Side chains at the interface of a minibinder and an HTH hxlR-type domain

The target was an HTH hxlR-type domain-containing protein.

Target sequence: MTESELNKAIAPASYALNILAGKWNLKILAVLCSYNEIRYNELKRKVYGITGTMLNQSLKDLIENGIVQRVQYNEVPSRVEYSLTGAGLELIPIFEQLFLWGENQLEKSKS

Starting minibinder sequence: SEREVQAIVIRAVARHVQAAMRAGRTDLRGEVLYRARGRTSTMNLRVRRQGDRYRLDLTYRDPSGRVTTVSAVVPLDQIVAAASALQREALQ

In silico complex, binder last:
Amino acid sequence: MTESELNKAIAPASYALNILAGKWNLKILAVLCSYNEIRYNELKRKVYGITGTMLNQSLKDLIENGIVQRVQYNEVPSRVEYSLTGAGLELIPIFEQLFLWGENQLEKSKS
Amino acid sequence: SEREVQAIVIRAVARHVQAAMRAGRTDLRGEVLYRARGRTSTMNLRVRRQGDRYRLDLTYRDPSGRVTTVSAVVPLDQIVAAASALQREALQ
């Protein structure tokens, strides 16, 4: 297998891992998994320690990758809500399997 | 599927709009934005009061820019059901 063929073979996994590796992305996904939709300020409050700047950047990245979707209502004051897309929901069981594998490995290292 | 998740989101938008209309709003729009692989789709539900009925306009813009608009006029208590039906029609 050439280097080019190897890079092509792993690119989809690398893409998924980059999404999951974002500092706040897993916490944001976990909160969104618990709600059909959530307002911006409530999401910020539930992701402990996140600043508005960090949340805005993380949401932008997740939206650009098709993991999170944004609903804006044209009311006053403006109401914006976030939820997982279909692709975002499909990531949850993938993360759960990764979590279980990691938990098992960490348990082995304790003994 | 993506179509099933979009249906859930549109029902949630319609529930919010129905509650707002019960509270006296006469015109409200919710826009759902999807982005995937640098391409954008939108689904926009606009509800306007027309006397004792409500006009729903659901507009879907796919990533290629193709636009589909489907509409219904229904009583207040049928807004959520009508939005669901329009969403299914728009994605046919």

All structures and substitution effects described here were predicted by computation, and none was measured in an experiment.

The first variant changed R to L at position 29, in the binder's first strand, and gave a predicted loss against the starting design, which served as the initial reference. Neither design could be placed reliably on the target, so no contacts were available to explain the difference.

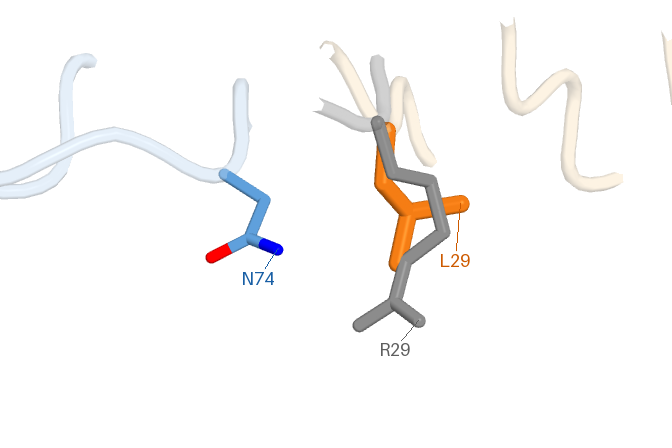
R to L at position 29 near target N74, with the old side chain in gray, the new one in orange and the target in blue. Throughout, dashed lines are the polar contacts of just the one model drawn; only those that persist from model to model count as bonds in the text.

In the binder's first helix, H to Y at position 16 was predicted to be deleterious. Tyrosine kept an aromatic ring and added bulk, but the binding mode was uncertain with either residue, leaving the cause of the loss open.

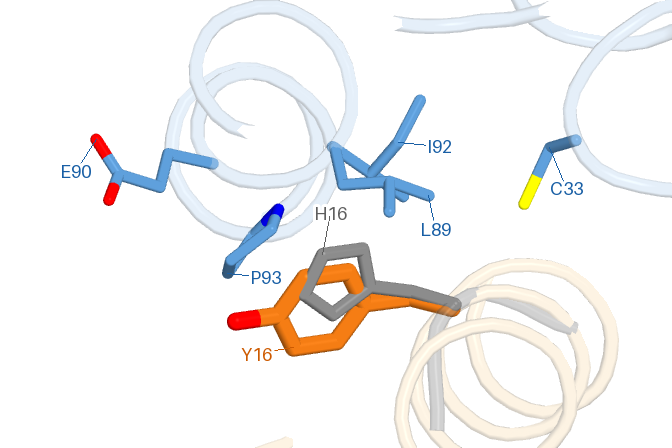
H to Y at position 16, shown with target C33, L89, E90, I92 and P93.

The substitution R to I at position 29 also brought a predicted loss. Isoleucine generally suits a strand, yet the binder still had no well-defined place on the target. Both aliphatic replacements fared worse than arginine, which may reflect a preference for a polar or charged side chain here.

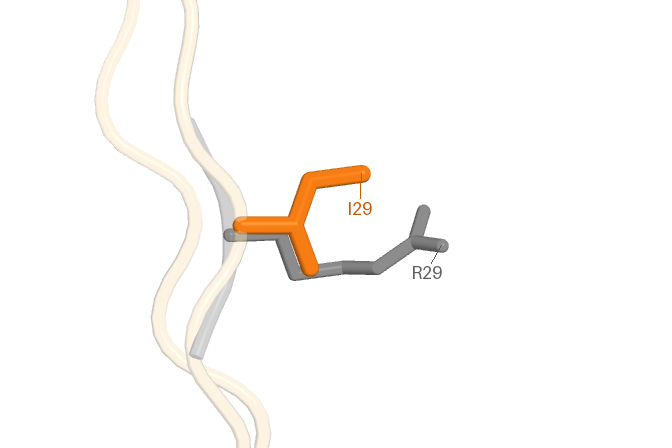
R to I at position 29, with no target residue near enough to be drawn.

Next along the strand, G to F at position 30 was predicted to be deleterious. It put a large ring where there had been no side chain, and the modelled complex remained too uncertain to interpret.

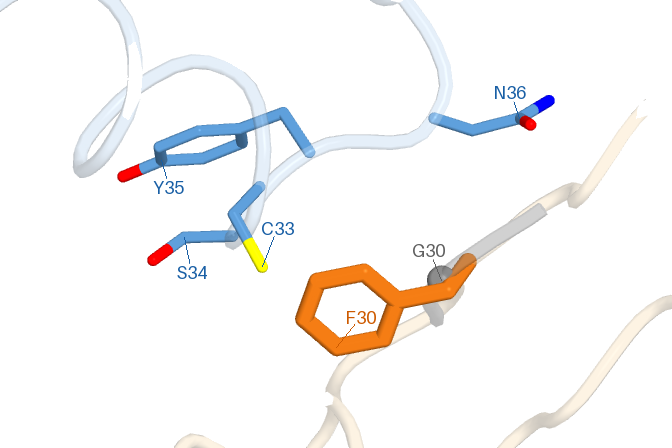
G to F at position 30, shown with target C33, S34, Y35 and N36.

A predicted loss followed from E to L at position 31, in the same strand. Trading a negative charge for a hydrophobic group left the binder's placement unresolved, and the starting design remained the reference.

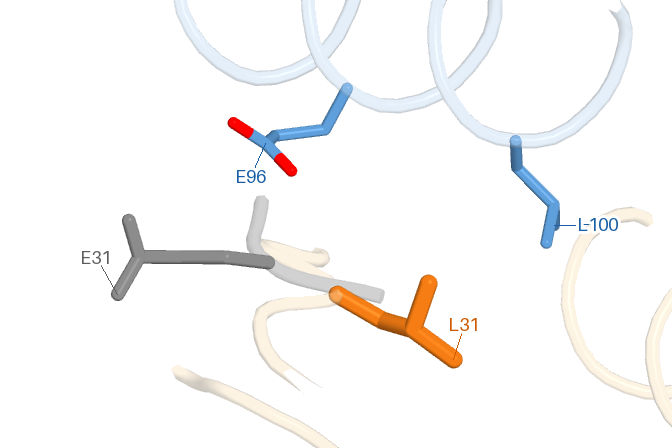
E to L at position 31, shown with target E96 and L100.

Back in the first helix, A to L at position 12 was predicted to be deleterious. Leucine is comfortable in helices and offers more nonpolar surface than alanine, but no dependable binding mode came with it.

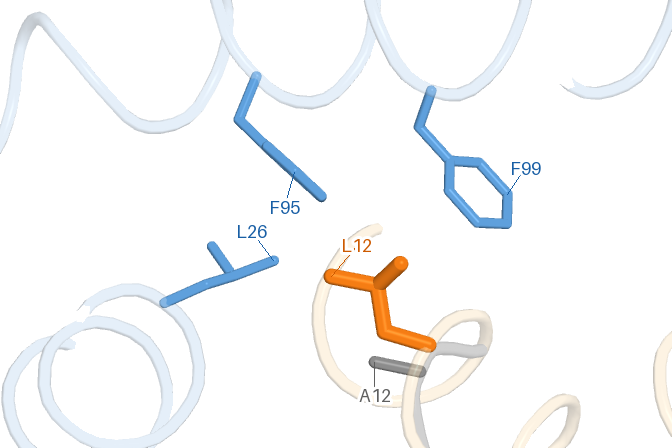
A to L at position 12, shown with target L26, F95 and F99.

At the same site, A to R at position 12 produced a large predicted gain. The binder now took up a well-defined position, with its R12 lying against the target's loop residues N36 and E37 and forming a salt bridge with E37. Since leucine had not helped, added bulk alone was an unlikely explanation. More plausibly, a positive charge on a long side chain reached the acidic target residue and helped fix the binder's orientation. This variant became the reference.

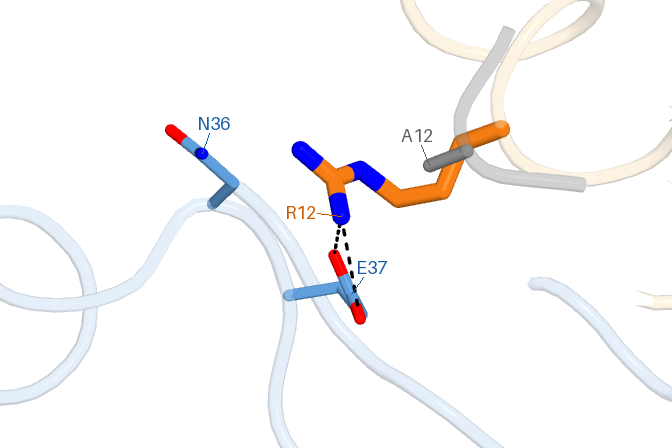
A to R at position 12, beside target N36 and E37.

With R12 in place, L to Y at position 28 was predicted to be strongly deleterious. In the reference, this leucine of the first strand rested against the target's loop residues N74 and E75. With tyrosine, the binder could no longer be placed reliably. The longer, rigid ring may have been too much for a space that accommodated leucine.

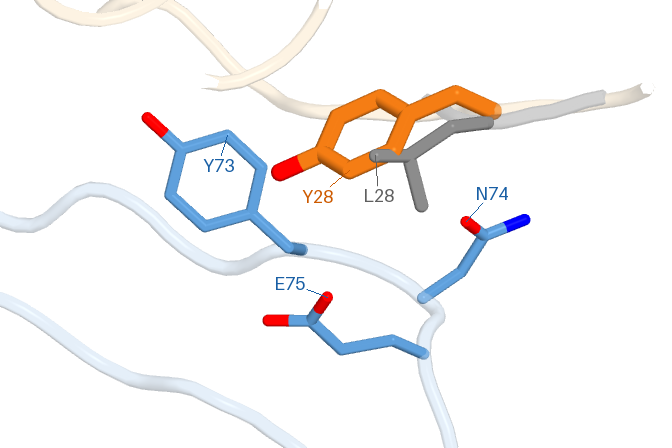
L to Y at position 28, shown with target Y73, N74 and E75.

The substitution E to L at position 31 was then made on the R12 background, where it gave a large predicted loss. Binder E31 had shared a backbone hydrogen bond with target Q72, and the leucine variant had no settled binding mode. Leucine can make the same backbone bond, so that contact did not explain the result. Its losses on both backgrounds suggested that the charge or polarity of glutamate mattered.

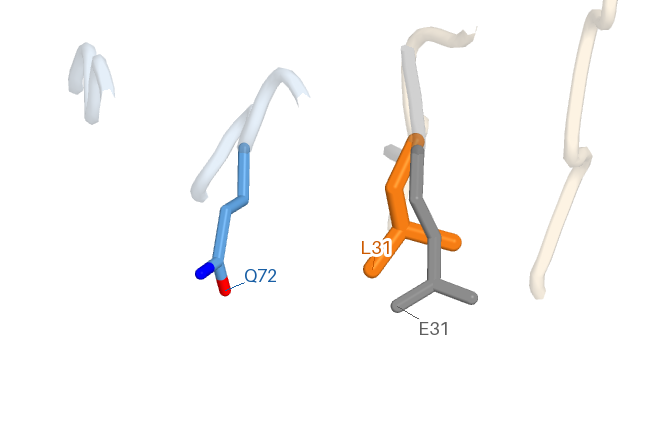
E to L at position 31, shown with target Q72.

One residue further on, V to I at position 32 was predicted to be beneficial. Both side chains sat against V71, in a strand of the target. Isoleucine keeps the beta-branching that favors strands and adds a carbon, so it may have filled this hydrophobic contact better.

The surrounding interface also shifted. Binder E31 gained a salt bridge with target R70, binder L33 came against target I63, and binder R35 formed a hydrogen bond to the backbone of target E64. In exchange, R35 gave up its contact with I63 and its salt bridge with E64, and binder R12 no longer lay against target N36. The benefit may therefore have come partly from a resettling of the strand. I32 was carried forward alongside R12.

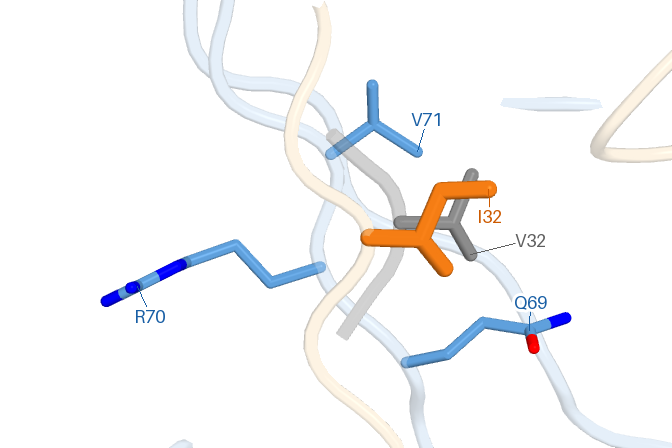
V to I at position 32, beside target Q69, R70 and V71.

Against this new reference, G to Y at position 30 caused a large predicted loss. The glycine had only grazed target Q72 and Y73, yet with tyrosine the arrangement of the complex became uncertain. Together with the earlier phenylalanine result, this suggested little room for a ring where the binder's strand ran close to the target. A residue with hardly any contact can still matter by being small.

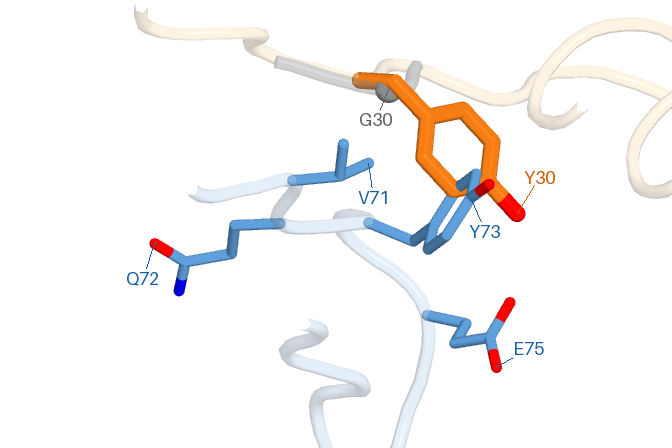
G to Y at position 30, shown with target V71, Q72, Y73 and E75.

Changing L to D at position 33 was predicted to be deleterious. Binder L33 had nestled against target I63 and R70 while sharing a backbone hydrogen bond with R70. Aspartate kept that bond and formed a salt bridge with R70, but lost the packing. The salt bridge from binder E31 to R70 also disappeared, as did the contact of binder R35 with target G66. In effect, R70 exchanged one acidic partner for another, which apparently did not repay the loss of nonpolar contact.

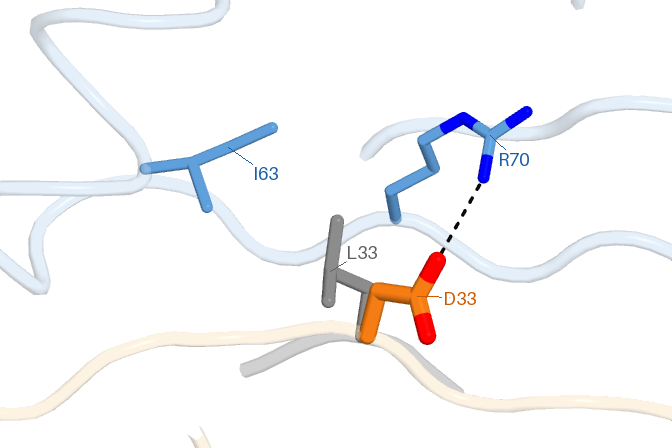
L to D at position 33, beside target I63 and R70.

A large predicted loss came from V to E at position 13, in the first helix. Valine had fitted against target V71 and Y73, whereas the glutamate variant could not be positioned with confidence. The likely reason was the cost of taking a carboxylate out of water and setting it against a largely nonpolar patch.

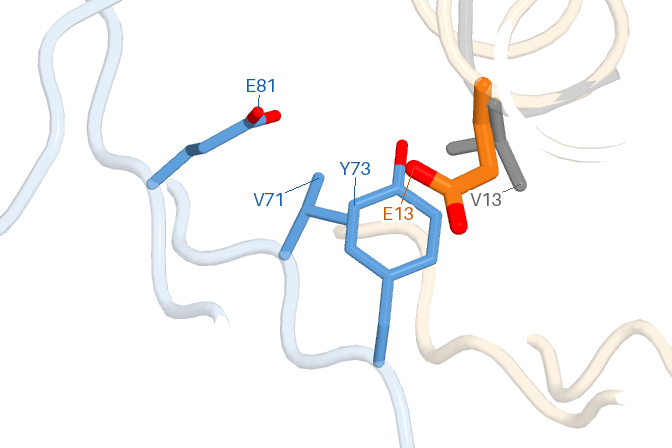
V to E at position 13, shown with target V71, Y73 and E81.

In the first strand, R to M at position 35 was predicted to be neutral. Arginine had lain against target E64 and G66 and donated a hydrogen bond to the E64 backbone. Methionine instead leaned on target I63 and E64, with a backbone hydrogen bond to G66. Elsewhere, binder Y34 gained contact with target T85, while binder E31 lost its salt bridge with target R70 and binder L33 lost its packing against I63 and R70. These changes seemed roughly to cancel, and methionine was not kept.

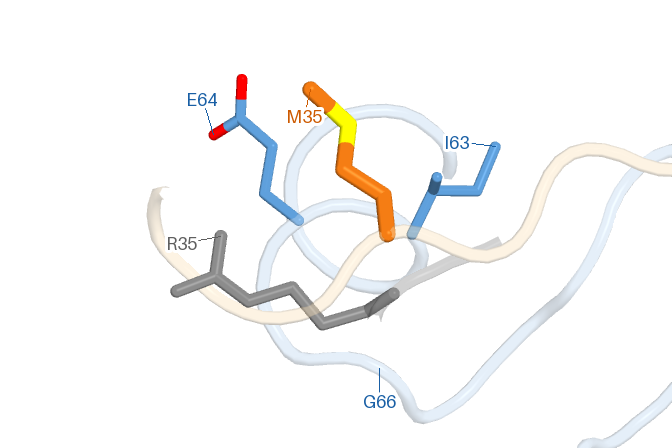
R to M at position 35, beside target I63, E64 and G66.

The substitution R to T at position 35 gave a predicted gain. Threonine preserved the contacts with target E64 and G66, and the hydrogen bond now went to the backbone of target I63 rather than E64. A short, beta-branched residue suits a strand and has less flexibility to lose on binding than arginine or methionine, while its hydroxyl can bond to an exposed backbone group. That combination may explain its advantage over both longer residues. T35 joined R12 and I32 in the reference.

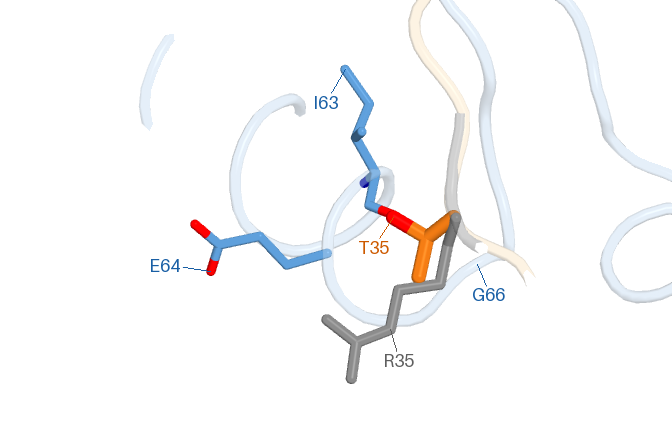
R to T at position 35, beside target I63, E64 and G66.

In the helix, R to K at position 12 was predicted to be deleterious. In the current reference, binder R12 lay against target E37, formed salt bridges with target E37 and E81, and donated a hydrogen bond to the backbone of target N36. Lysine made only glancing contact with target N36, E37, Y73 and S83. Binder V9 gained contact with target Q69, but binder E2 lost its packing against target G86 and its hydrogen bonds to the backbone of G86 and A87. Positive charge alone thus appeared insufficient, probably because arginine's broad guanidinium group can engage several partners more readily than lysine's amine.

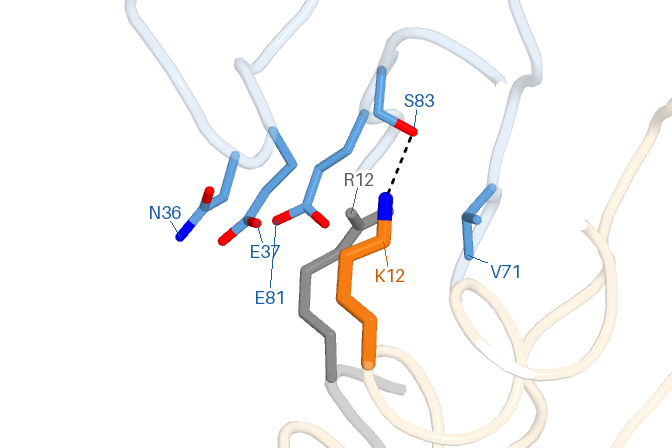
R to K at position 12, shown with target N36, E37, V71, E81 and S83.

Changing R to A at position 12 restored the starting residue and led to a large predicted loss. Alanine merely brushed target E37 and Y73, with none of arginine's salt bridges or its hydrogen bond. Binder E2 also lost its packing against target G86 and its bond to the A87 backbone, and binder E31 lost its salt bridge with target R70. Even with I32 and T35 present, arginine seemed to help hold distant parts of the interface in place, and it was retained.

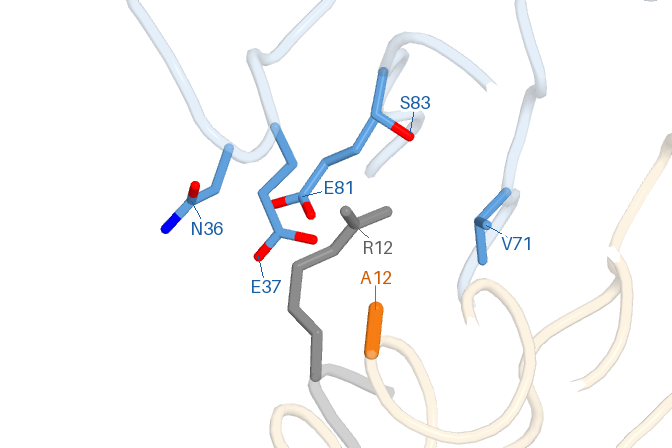
R to A at position 12, shown with target N36, E37, V71, E81 and S83.

One helical turn away, H to L at position 16 was predicted to be strongly deleterious. Histidine had rested against target Y73 and R79 and formed a hydrogen bond with target E75. With leucine, no reliable binding mode remained. Leucine has neither a flat ring nor a hydrogen-bonding side chain, and either feature may have mattered. Tyrosine has both but had given a predicted loss in the starting design, so histidine's compact size may have counted too.

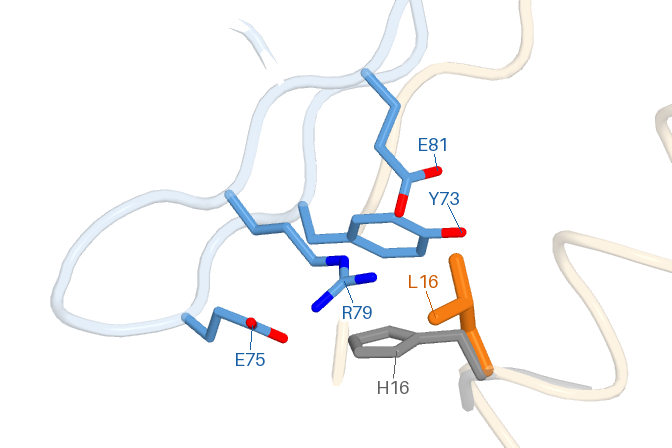
H to L at position 16, shown with target Y73, E75, R79 and E81.

The best design overall combined A to R at position 12, V to I at position 32 and R to T at position 35. It showed a large predicted gain over the start and had a confidently modelled interface.

Final sequence: SEREVQAIVIRRVARHVQAAMRAGRTDLRGEILYTARGRTSTMNLRVRRQGDRYRLDLTYRDPSGRVTTVSAVVPLDQIVAAASALQREALQ

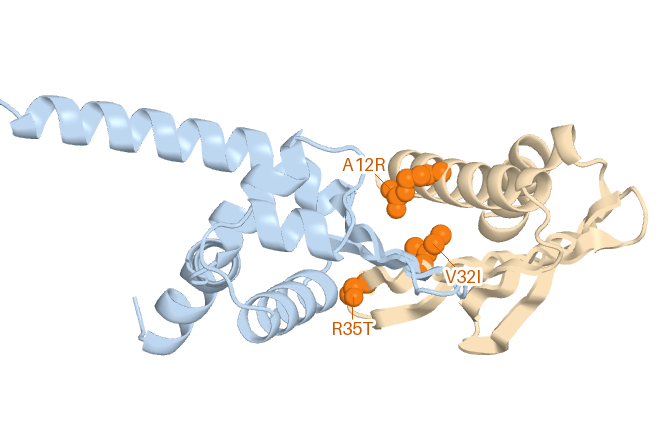
The whole final complex, with the target in pale blue, the binder in pale orange and the side chains that differ from the start as orange spheres.

Taken together, the predictions favored a binder that met this target with a helix and a strand. On the helix, the clearest preference was for arginine at position 12, reaching the target's acidic E37 and E81 and the backbone of N36. Position 13 favored nonpolar valine against target V71 and Y73, and position 16 favored histidine among target Y73, E75 and R79. Binder E2 and V5 extended the interface to the target's T85 to A87 segment, although neither was varied.

The binder's strand paired with the target through backbone hydrogen bonds, from binder R29, E31 and L33 to target N74, Q72 and R70, respectively. Along it, the predictions favored leucine at position 28 against the target loop, glycine at 30, glutamate at 31 near target R70, isoleucine at 32 against target V71, leucine at 33 against target I63 and R70, and a short, hydrogen-bonding threonine at 35. They disfavored aromatic rings at binder positions 28 and 30, acidic residues at the packing positions 13 and 33, and leucine in place of the polar residues at 12, 16 and 31. Aliphatic residues at 29 were also disfavored, though tested only in the starting design, and at position 12 even lysine was predicted to fall short of arginine.